Mutating a minibinder against a ubiquinol-cytochrome c chaperone domain-containing protein

Target sequence: MAAGSRVVFRRKSAEDKFADAFYLRTAEQARLPELFDTCGIPDTLDGRFDALALHAALAIDRLRREPDGGRLAQAFFDAMFRHLDVTLRELGAQDLGVGRRIKIMAEGLHGRSLAYREALAGGPTPLAEVLRRNAYGGRPPVAAAVSRLEAYVGQYAKRLADTPRNDLMK

Starting minibinder, 79 residues: NDDDDEKKKNEKVLKEVKEDYKKLKKKVKKDDKDLQETLDIIKELIKQFEKAIKNGDKKESKELDIQIHRLLARVLLFT

Structure prediction before any mutation:
């Protein structure tokens, strides 16, 4: 850290540039209309966050498989929260609730990331159940919508796994 | 009266971030140099946050609140 805590000057590393590009690509994917129409995620602020958190969890899981995966995943997380922090500031959050909002979002992402990772690795809770709990803004959808989201997640996770690291931000 | 409300909210946040720091510090391995460095930065920022609150520096308090929570989130994700 250079002078003073209020202003942090730092250079973007190649990892930071990669992570920013991959986050933007991931956020674009999380806005695909099929998630909200065919897969049944509510097109509300909460549903949009749930879609983003799902995709971020999958992206982080993909990055953790790389030899430098811990650092890459940290850079991706930082990029995500830099973009969310800008949005929170732009919403006029001059009260002291912005930090608490960051904490709540981080805790929600952390919990979702653990649940999705465990389910994808064959853990005891089926992926469909994890999706029903975490991807629909707190309201369970019909089973057919959950099945379509589960198929989407399987396809997307496979695409991430099959994509070389340097092509993830295409 | 608005100043009193804001100071009260800041002091509550300060207490919460101190608690979160302590919990995360216990979970981070001593030999994890990157996360230990992040924890050291958080500790210093918390000291600055406490001073900003006491001095009534609203702008710095808001910035430190955000910075501390971003770093706590980073440590949480990687513990």
């Amino acid at each position: 850290m250079a002078a003073g805590s209020r202003v942090v000057f730092r250079r973007k590393s190649a990892e930071d540039k990669f992570a920013d590009a991959f986050y933007l690509r991931t956020a674009e994917q999380a806005r695909l209309p099929e998630l909200f129409d065919t897969c049944g995620i509510p097109d509300t602020l909460d549903g949009r966050f749930d879609a983003l958190a799902l995709h971020a969890a999958l992206a982080i899981d993909r990055l953790r498989r790389e030899p430098d995966g811990g650092r890459l995943a940290q850079a991706f997380f930082d990029a995500m929260f830099r973009h969310l922090d800008v949005t929170l500031r732009e919403l006029g959050a001059q009260d002291l609730g912005v930090g608490r909002r960051i904490k709540i979002m981080a805790e929600g992402l952390h919990g979702r990331s653990l649940a999705y990772r465990e389910a994808l690795a064959g853990g005891p809770t089926p992926l469909a159940e994890v999706l029903r709990r975490n991807a629909y803004g707190g309201r369970p959808p019909v089973a057919a919508a959950v099945s379509r989201l589960e198929a989407y997640v399987g396809q997307y996770a496979k695409r991430l796994a099959d994509t070389p690291r340097n092509d993830l931000m295409k | 009266n608005d100043d009193d409300d804001e100071k009260k909210k800041n002091e509550k946040v300060l207490k919460e971030v101190k608690e979160d720091y302590k919990k995360l510090k216990k979970k981070v391995k001593k030999d994890d140099k990157d996360l230990q460095e992040t924890l050291d930065i958080i500790k210093e920022l918390i000291k600055q946050f406490e001073k900003a609150i006491k001095n009534g520096d609203k702008k710095e308090s808001k910035e430190l609140d955000i910075q501390i929570h971003r770093l706590l989130a980073r440590v949480l994700l990687f513990t």

The target is a ubiquinol-cytochrome c chaperone domain-containing protein from Pseudomonadota, or possibly one domain of it. The site is mostly helical, with nonpolar target residues such as F77, V98, I102 and A106 among charged ones such as D78, R89 and K103. The starting binder lays helix 3 across this surface, while helices 1 and 2 add salt bridges. All structures and effects here are computational predictions, untested by experiment. Mutations are always in the binder, and each mutant is compared with the parent sequence, the best design up to that point.

1. Q67E+H69F+F78L raises predicted affinity. All three lie in helix 3. Binder L78 keeps the phenylalanine's contacts with target A73 and Q74 but exchanges target R64 for F77, so the smaller side chain may fit better beside that ring. Binder E67 gains a contact with target V7, and binder F69 stays on target G99 and K103 while leaving I102. Binder E16 also pairs with target K103. No single mutation can take the credit, and all three enter the parent sequence.

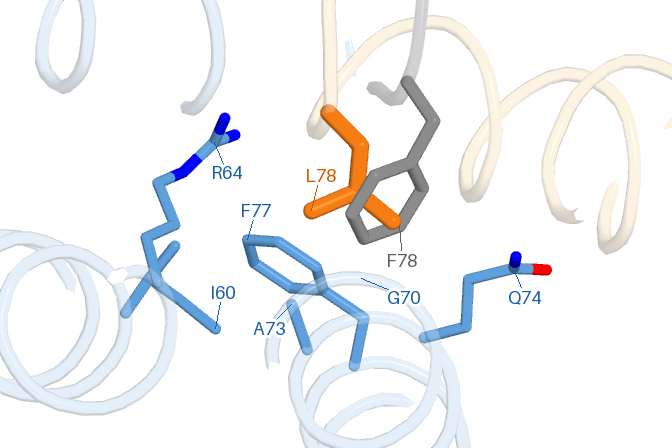
F78L beside target R64, A73, Q74 and F77, with the old side chain in gray, the new one in orange and target residues in blue. Throughout, dashed lines are the polar contacts of just the one model drawn; the text counts only contacts that most of the models share.

2. With E44F+E60L+R74K, predicted affinity falls sharply. The mutant cannot be placed reliably on the target. In the parent sequence, E44 and E60 only graze target S5 and R6, whereas binder R74 hydrogen-bonds to target Q74 and forms a salt bridge with target D78. Lysine keeps the charge but may not span both partners as arginine does, although its effect is not isolated.

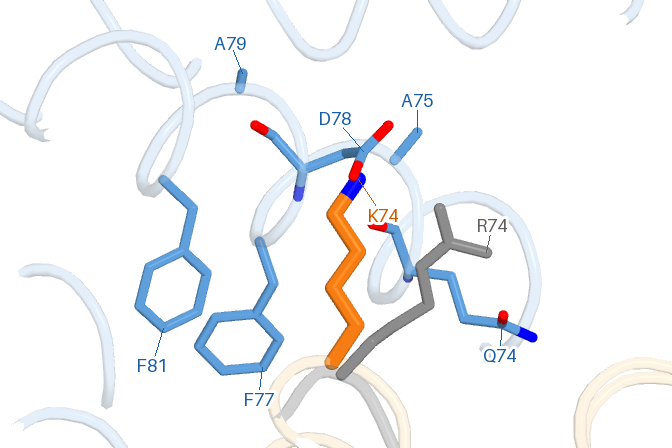
R74K, overlaid on the parent pose, near target Q74, F77 and D78.

3. I66F+T79N brings a large fall in predicted affinity and leaves the binding mode uncertain. Binder I66 ordinarily rests on target V98, while the terminal binder T79 only brushes target H110. A phenyl ring may be too bulky at position 66, but a cost from T79N cannot be excluded.

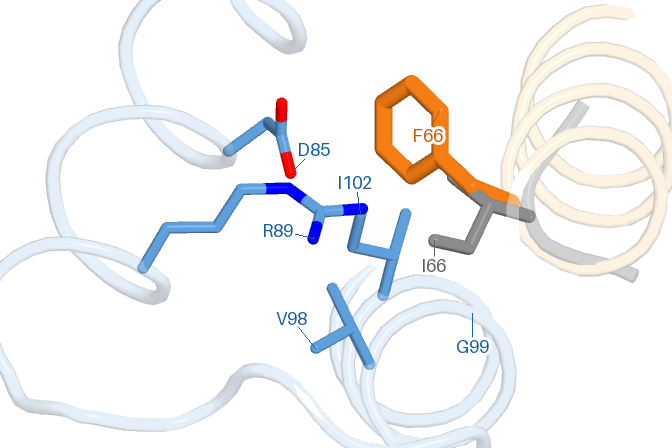
I66F among target R89, V98, G99 and I102.

4. Predicted affinity falls for I41M+E44T+I66D, and no dependable pose emerges. Binder positions 41 and 44, in helix 2, have little or no contact in the parent sequence. The likelier cause is I66D, which would put a carboxylate against nonpolar target V98.

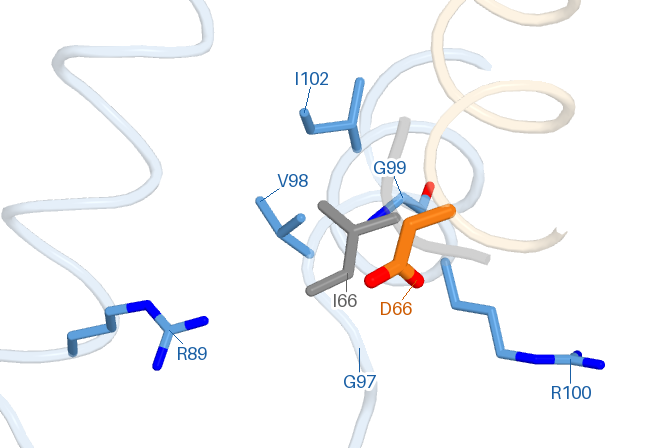
I66D near target R89, V98 and I102.

5. For D34N+L64S, predicted affinity rises. Binder D34 lightly touches target G70, R71 and Q74, as binder L64 does target R6, and neither replacement keeps a steady contact. The binder shifts, bringing its L78 onto target G70 but losing packing on target F81 and the salt bridge from its R74 to target D78. These contacts do not explain the gain. Both mutations are carried forward.

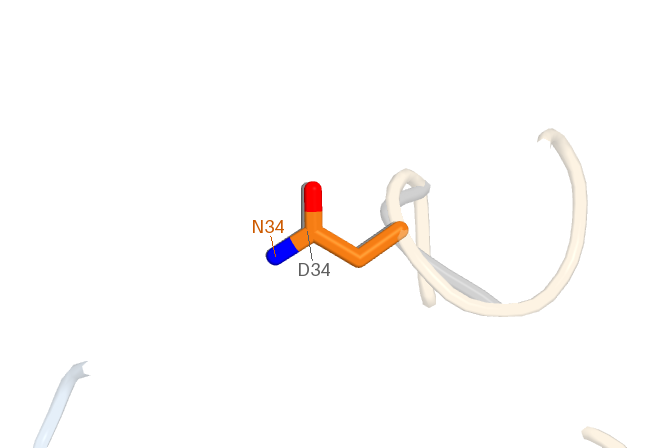
D34N, with the old binder overlaid on the new pose and no target residue near enough to draw.

6. E67V+A73W+L78Q makes predicted affinity fall steeply, with no trustworthy placement. In the parent sequence, A73 sits against target F77, L78 lies on target R64 and G70, and E67 no longer has a steady partner. Tryptophan may overfill the space at position 73, and glutamine may be too polar at 78. Either could unseat helix 3.

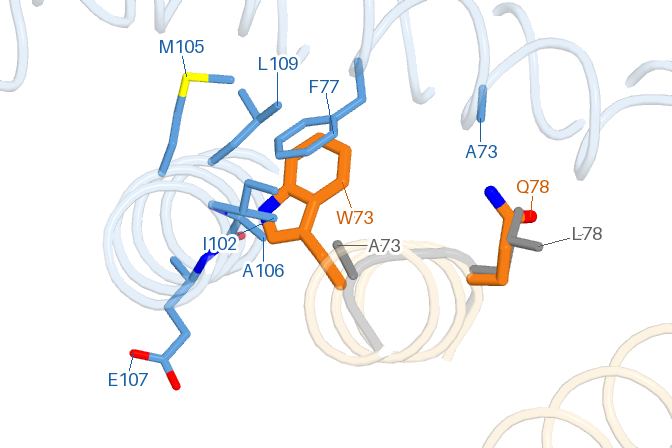
A73W+L78Q, overlaid on the parent pose, with target A73, F77, I102, A106 and L109.

7. D65F+F69S lowers predicted affinity greatly. Binder F65 spreads over target L96, G99 and R100, where the aspartate only skims G99. Binder S69 hydrogen-bonds to the backbone of target G99 and stays on I102, but loses the ring's contact with target K103. The pose shifts, moving binder R70 onto target F81 and binder R74 from target Q74 to F77 and D78. Binder E16 and L78 lose packing on target K103 and G70, respectively. The new contacts apparently fail to make up for the lost ones.

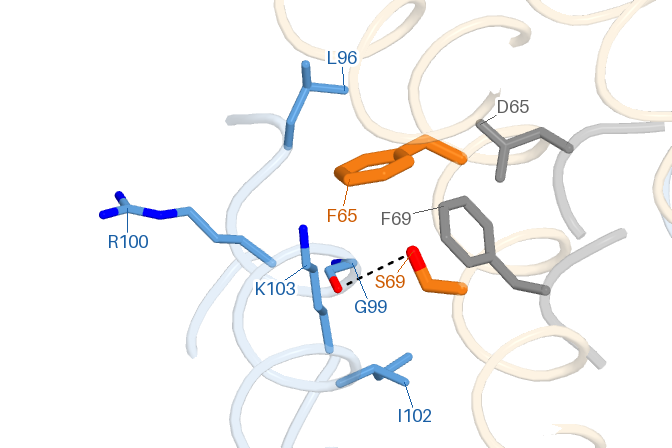
D65F+F69S against target L96, G99, R100, I102 and K103.

8. With E44K+F69L+L76Y, predicted affinity falls far below that of the parent sequence, and the pose is unresolved. Binder L76 normally nestles against target A106, E107 and H110, with a backbone hydrogen bond to H110, and tyrosine may be too large there. F69L also removes the ring lying on target G99, I102 and K103, so the cause may be shared. Binder E44 has no steady contact to lose.

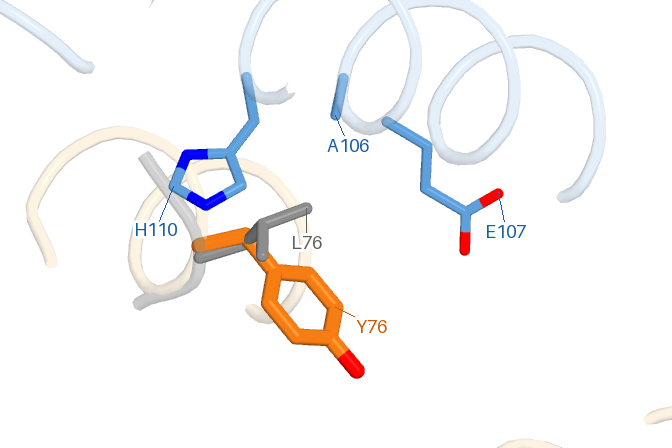
L76Y, overlaid on the parent pose, beside target A106, E107 and H110.

9. E37W+L78F produces a steep fall in predicted affinity, without a reliable complex. Restoring phenylalanine may crowd target R64 and G70, where binder L78 rests, which would agree with mutant 1. However, the starting design does accommodate that ring, and the tryptophan could be costly even though binder E37 has no steady target partner.

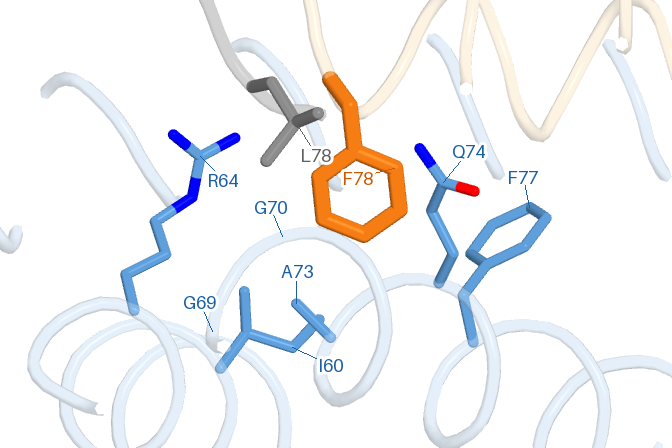
L78F among target I60, R64, G70, A73, Q74 and F77.

10. Predicted affinity rises with Q48E+L77V. The shorter binder V77 keeps target F77 and L109 and trades H110 for A106, while binder position 48 has no steady contact before or after. The pose shifts so that binder R70 meets target F81, and binder R74 gives up its hydrogen bond to target Q74 to lie on F77 and pair with D78. Valine may let helix 3 seat better, although the same arginine contacts appear in mutant 7 and so do not guarantee a gain. This mutant becomes the parent sequence.

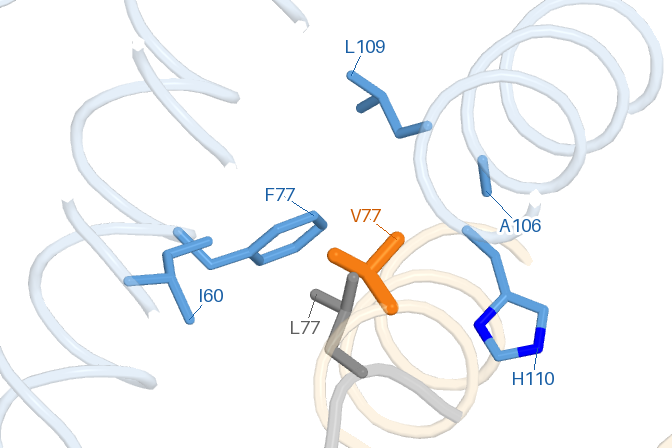
L77V with target I60, F77, A106, L109 and H110.

11. E16D+K51L+F69H gives a rise in predicted affinity. Shortening binder E16, in helix 1, removes its salt bridges to target R100 and K103. Binder H69 keeps target G99 and I102 but lets go of K103, and binder position 51 stays clear of the interface. Meanwhile binder E48, in helix 2, forms a salt bridge with target R6, which may outweigh the losses. All three mutations are kept.

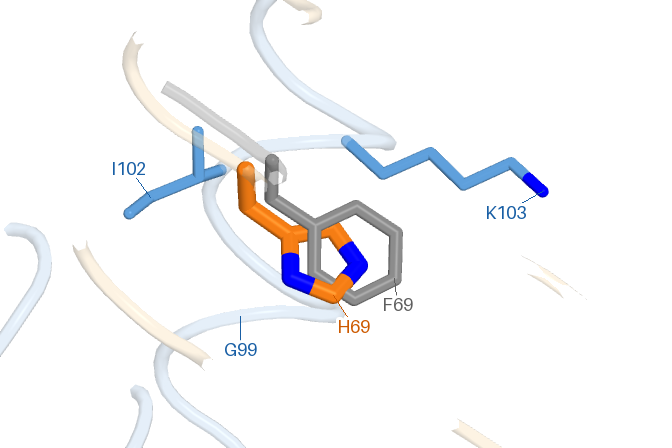
F69H next to target G99, I102 and K103.

12. D16E+H69F reverses two of those mutations, and predicted affinity falls. Binder E16 regains its salt bridges to target R100 and K103, and binder F69 reaches target K103 again, but the bridge from binder E48 to target R6 disappears. Since K51L remains, binder D16 and H69 are favored as a pair in this background, perhaps because they are compatible with that bridge.

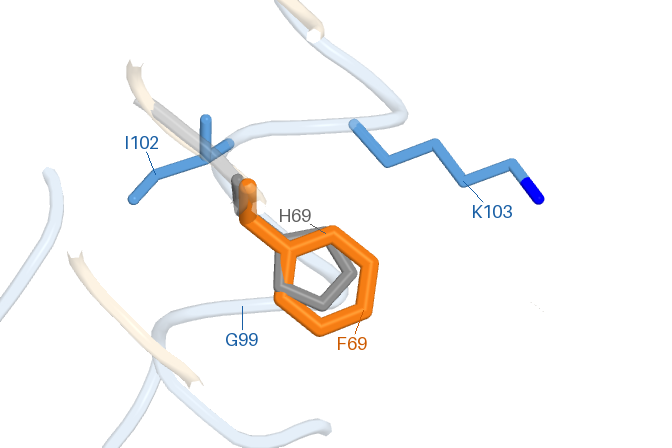
H69F next to target G99, I102 and K103.

13. For D16E+H69F+A73G, predicted affinity falls. The exchange of salt bridges seen in mutant 12 recurs. Glycine at binder position 73 loses alanine's faint contact with target I102, and binder L76 and V77 both come off target A106. New contacts with target R64, D95 and L96 do not compensate. Glycine tends to loosen a helix, but the other two mutations suffice for a fall, so its own cost is unclear.

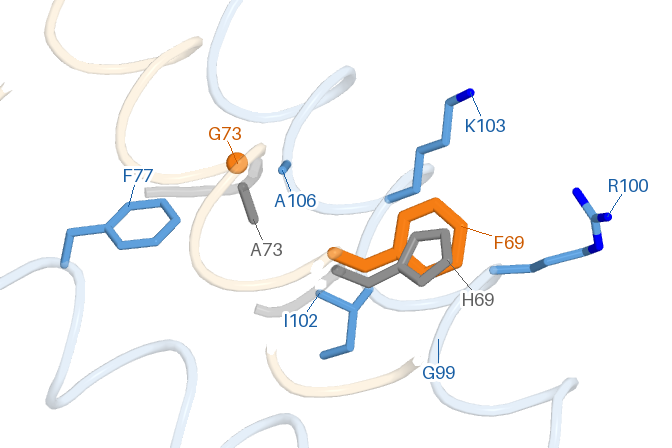
H69F+A73G with target F77, G99, I102, K103 and A106.

14. D16E+R70I lowers predicted affinity. Binder position 16 has no steady contact with either side chain here. Binder R70, in helix 3, forms a salt bridge with target D78 and leans on target F81, and isoleucine gives up both for target I102. Losing a long, positive side chain suited to both an acid and an aromatic ring is the probable cause, though D16E is not ruled out.

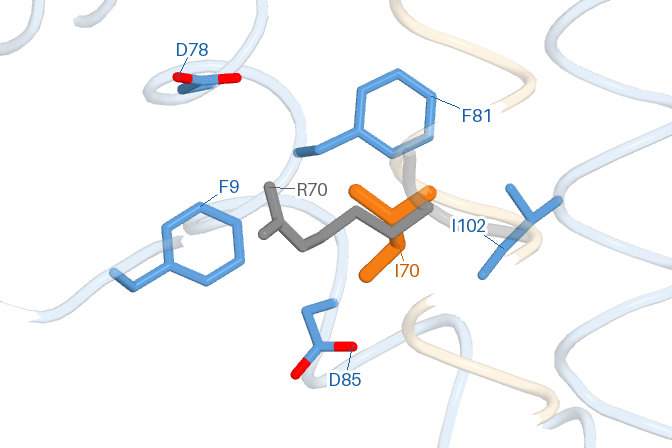
R70I among target D78, F81, D85 and I102.

15. With D16E+N34D+R70I, predicted affinity falls sharply. Binder I70 again leaves target D78 and F81 for I102, and binder V77 picks up target H110. Only N34D separates this mutant from the previous one, so the larger fall points to a preference for asparagine, in line with mutant 5. Both side chains merely graze target G70, R71 and Q74, so the contacts offer no clear reason.

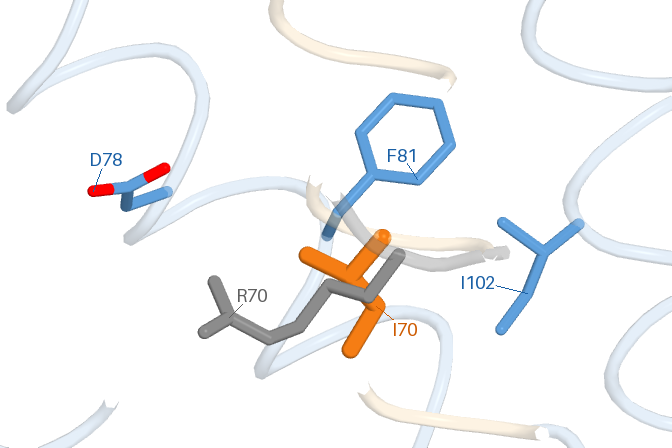
R70I beside target D78, F81 and I102.

16. E37W+E63T+R70L causes a large fall in predicted affinity. Binder L70 retains target F81 and adds I102 but cannot pair with D78, suggesting that nonpolar contact alone does not replace arginine. Binder position 63 loses a slight touch on target S5, and the bridge from binder E48 to target R6 also goes. Binder W37 makes no steady contact, yet it appears in mutant 9 too and may contribute.

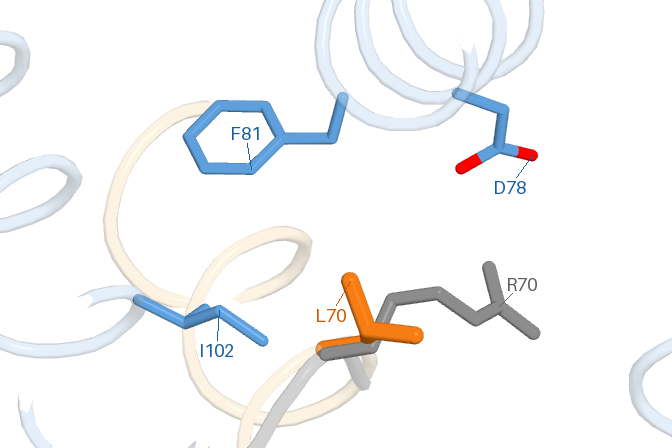
R70L beside target D78, F81 and I102.

17. Predicted affinity falls steeply for E37P+E60Y+H69T. Binder T69 keeps the histidine's contacts with target G99 and I102, binder Y60 gains target A3, and binder N34 and L35 engage the surface at target G70 and Q74. The contacts do not account for the fall. Proline at binder position 37, although it has no steady target partner, may distort helix 2, and threonine may cover the surface less well than a ring.

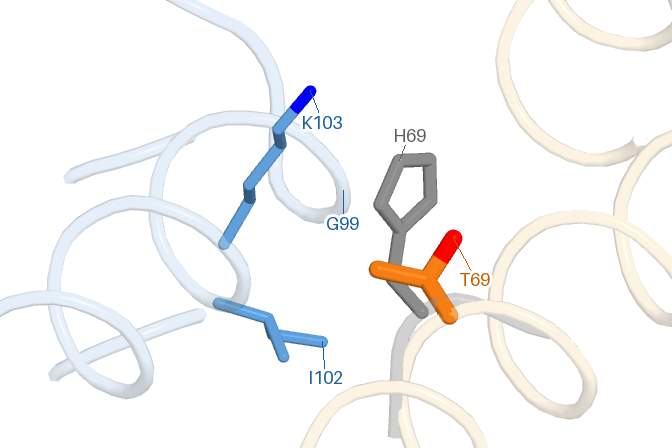
H69T next to target G99, I102 and K103.

The best design overall is mutant 11, with a confidently modelled interface and a predicted affinity far above that of the start. It carries E16D+D34N+Q48E+K51L+L64S+Q67E+L77V+F78L, with position 69 back at its original histidine.

Final sequence: NDDDDEKKKNEKVLKDVKEDYKKLKKKVKKDDKNLQETLDIIKELIKEFELAIKNGDKKESKESDIEIHRLLARVLVLT

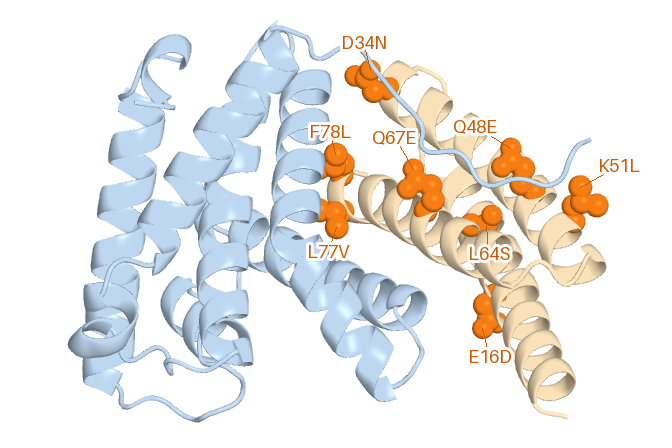
The final complex, with the target in pale blue, the binder in pale orange and side chains that differ from the start as orange spheres.

Against this target, the predictions favor a binder whose helix 3 presents compact nonpolar side chains: I66 on target R89 and V98, a small A73 near target F77, L76 on target A106, E107 and H110, V77 on target F77, A106 and L109, and L78 on target I60, A73 and Q74. They also favor arginines at binder positions 70 and 74, which both pair with target D78 while lying against target F81 and F77, respectively. Histidine at binder position 69, together with aspartate at 16, is preferred for covering target G99 and I102. Outside helix 3, binder D20 and E48 supply acids for target K103 and R6, and position 34 does better with asparagine than aspartate.

The predictions disfavor large aromatics at binder positions 66, 73, 76 and 78, an acid at 66, small polar residues at 69, replacement of either arginine, and tryptophan or proline at 37. These cautions come from mutants with several mutations at once, so each is an inference about the individual position.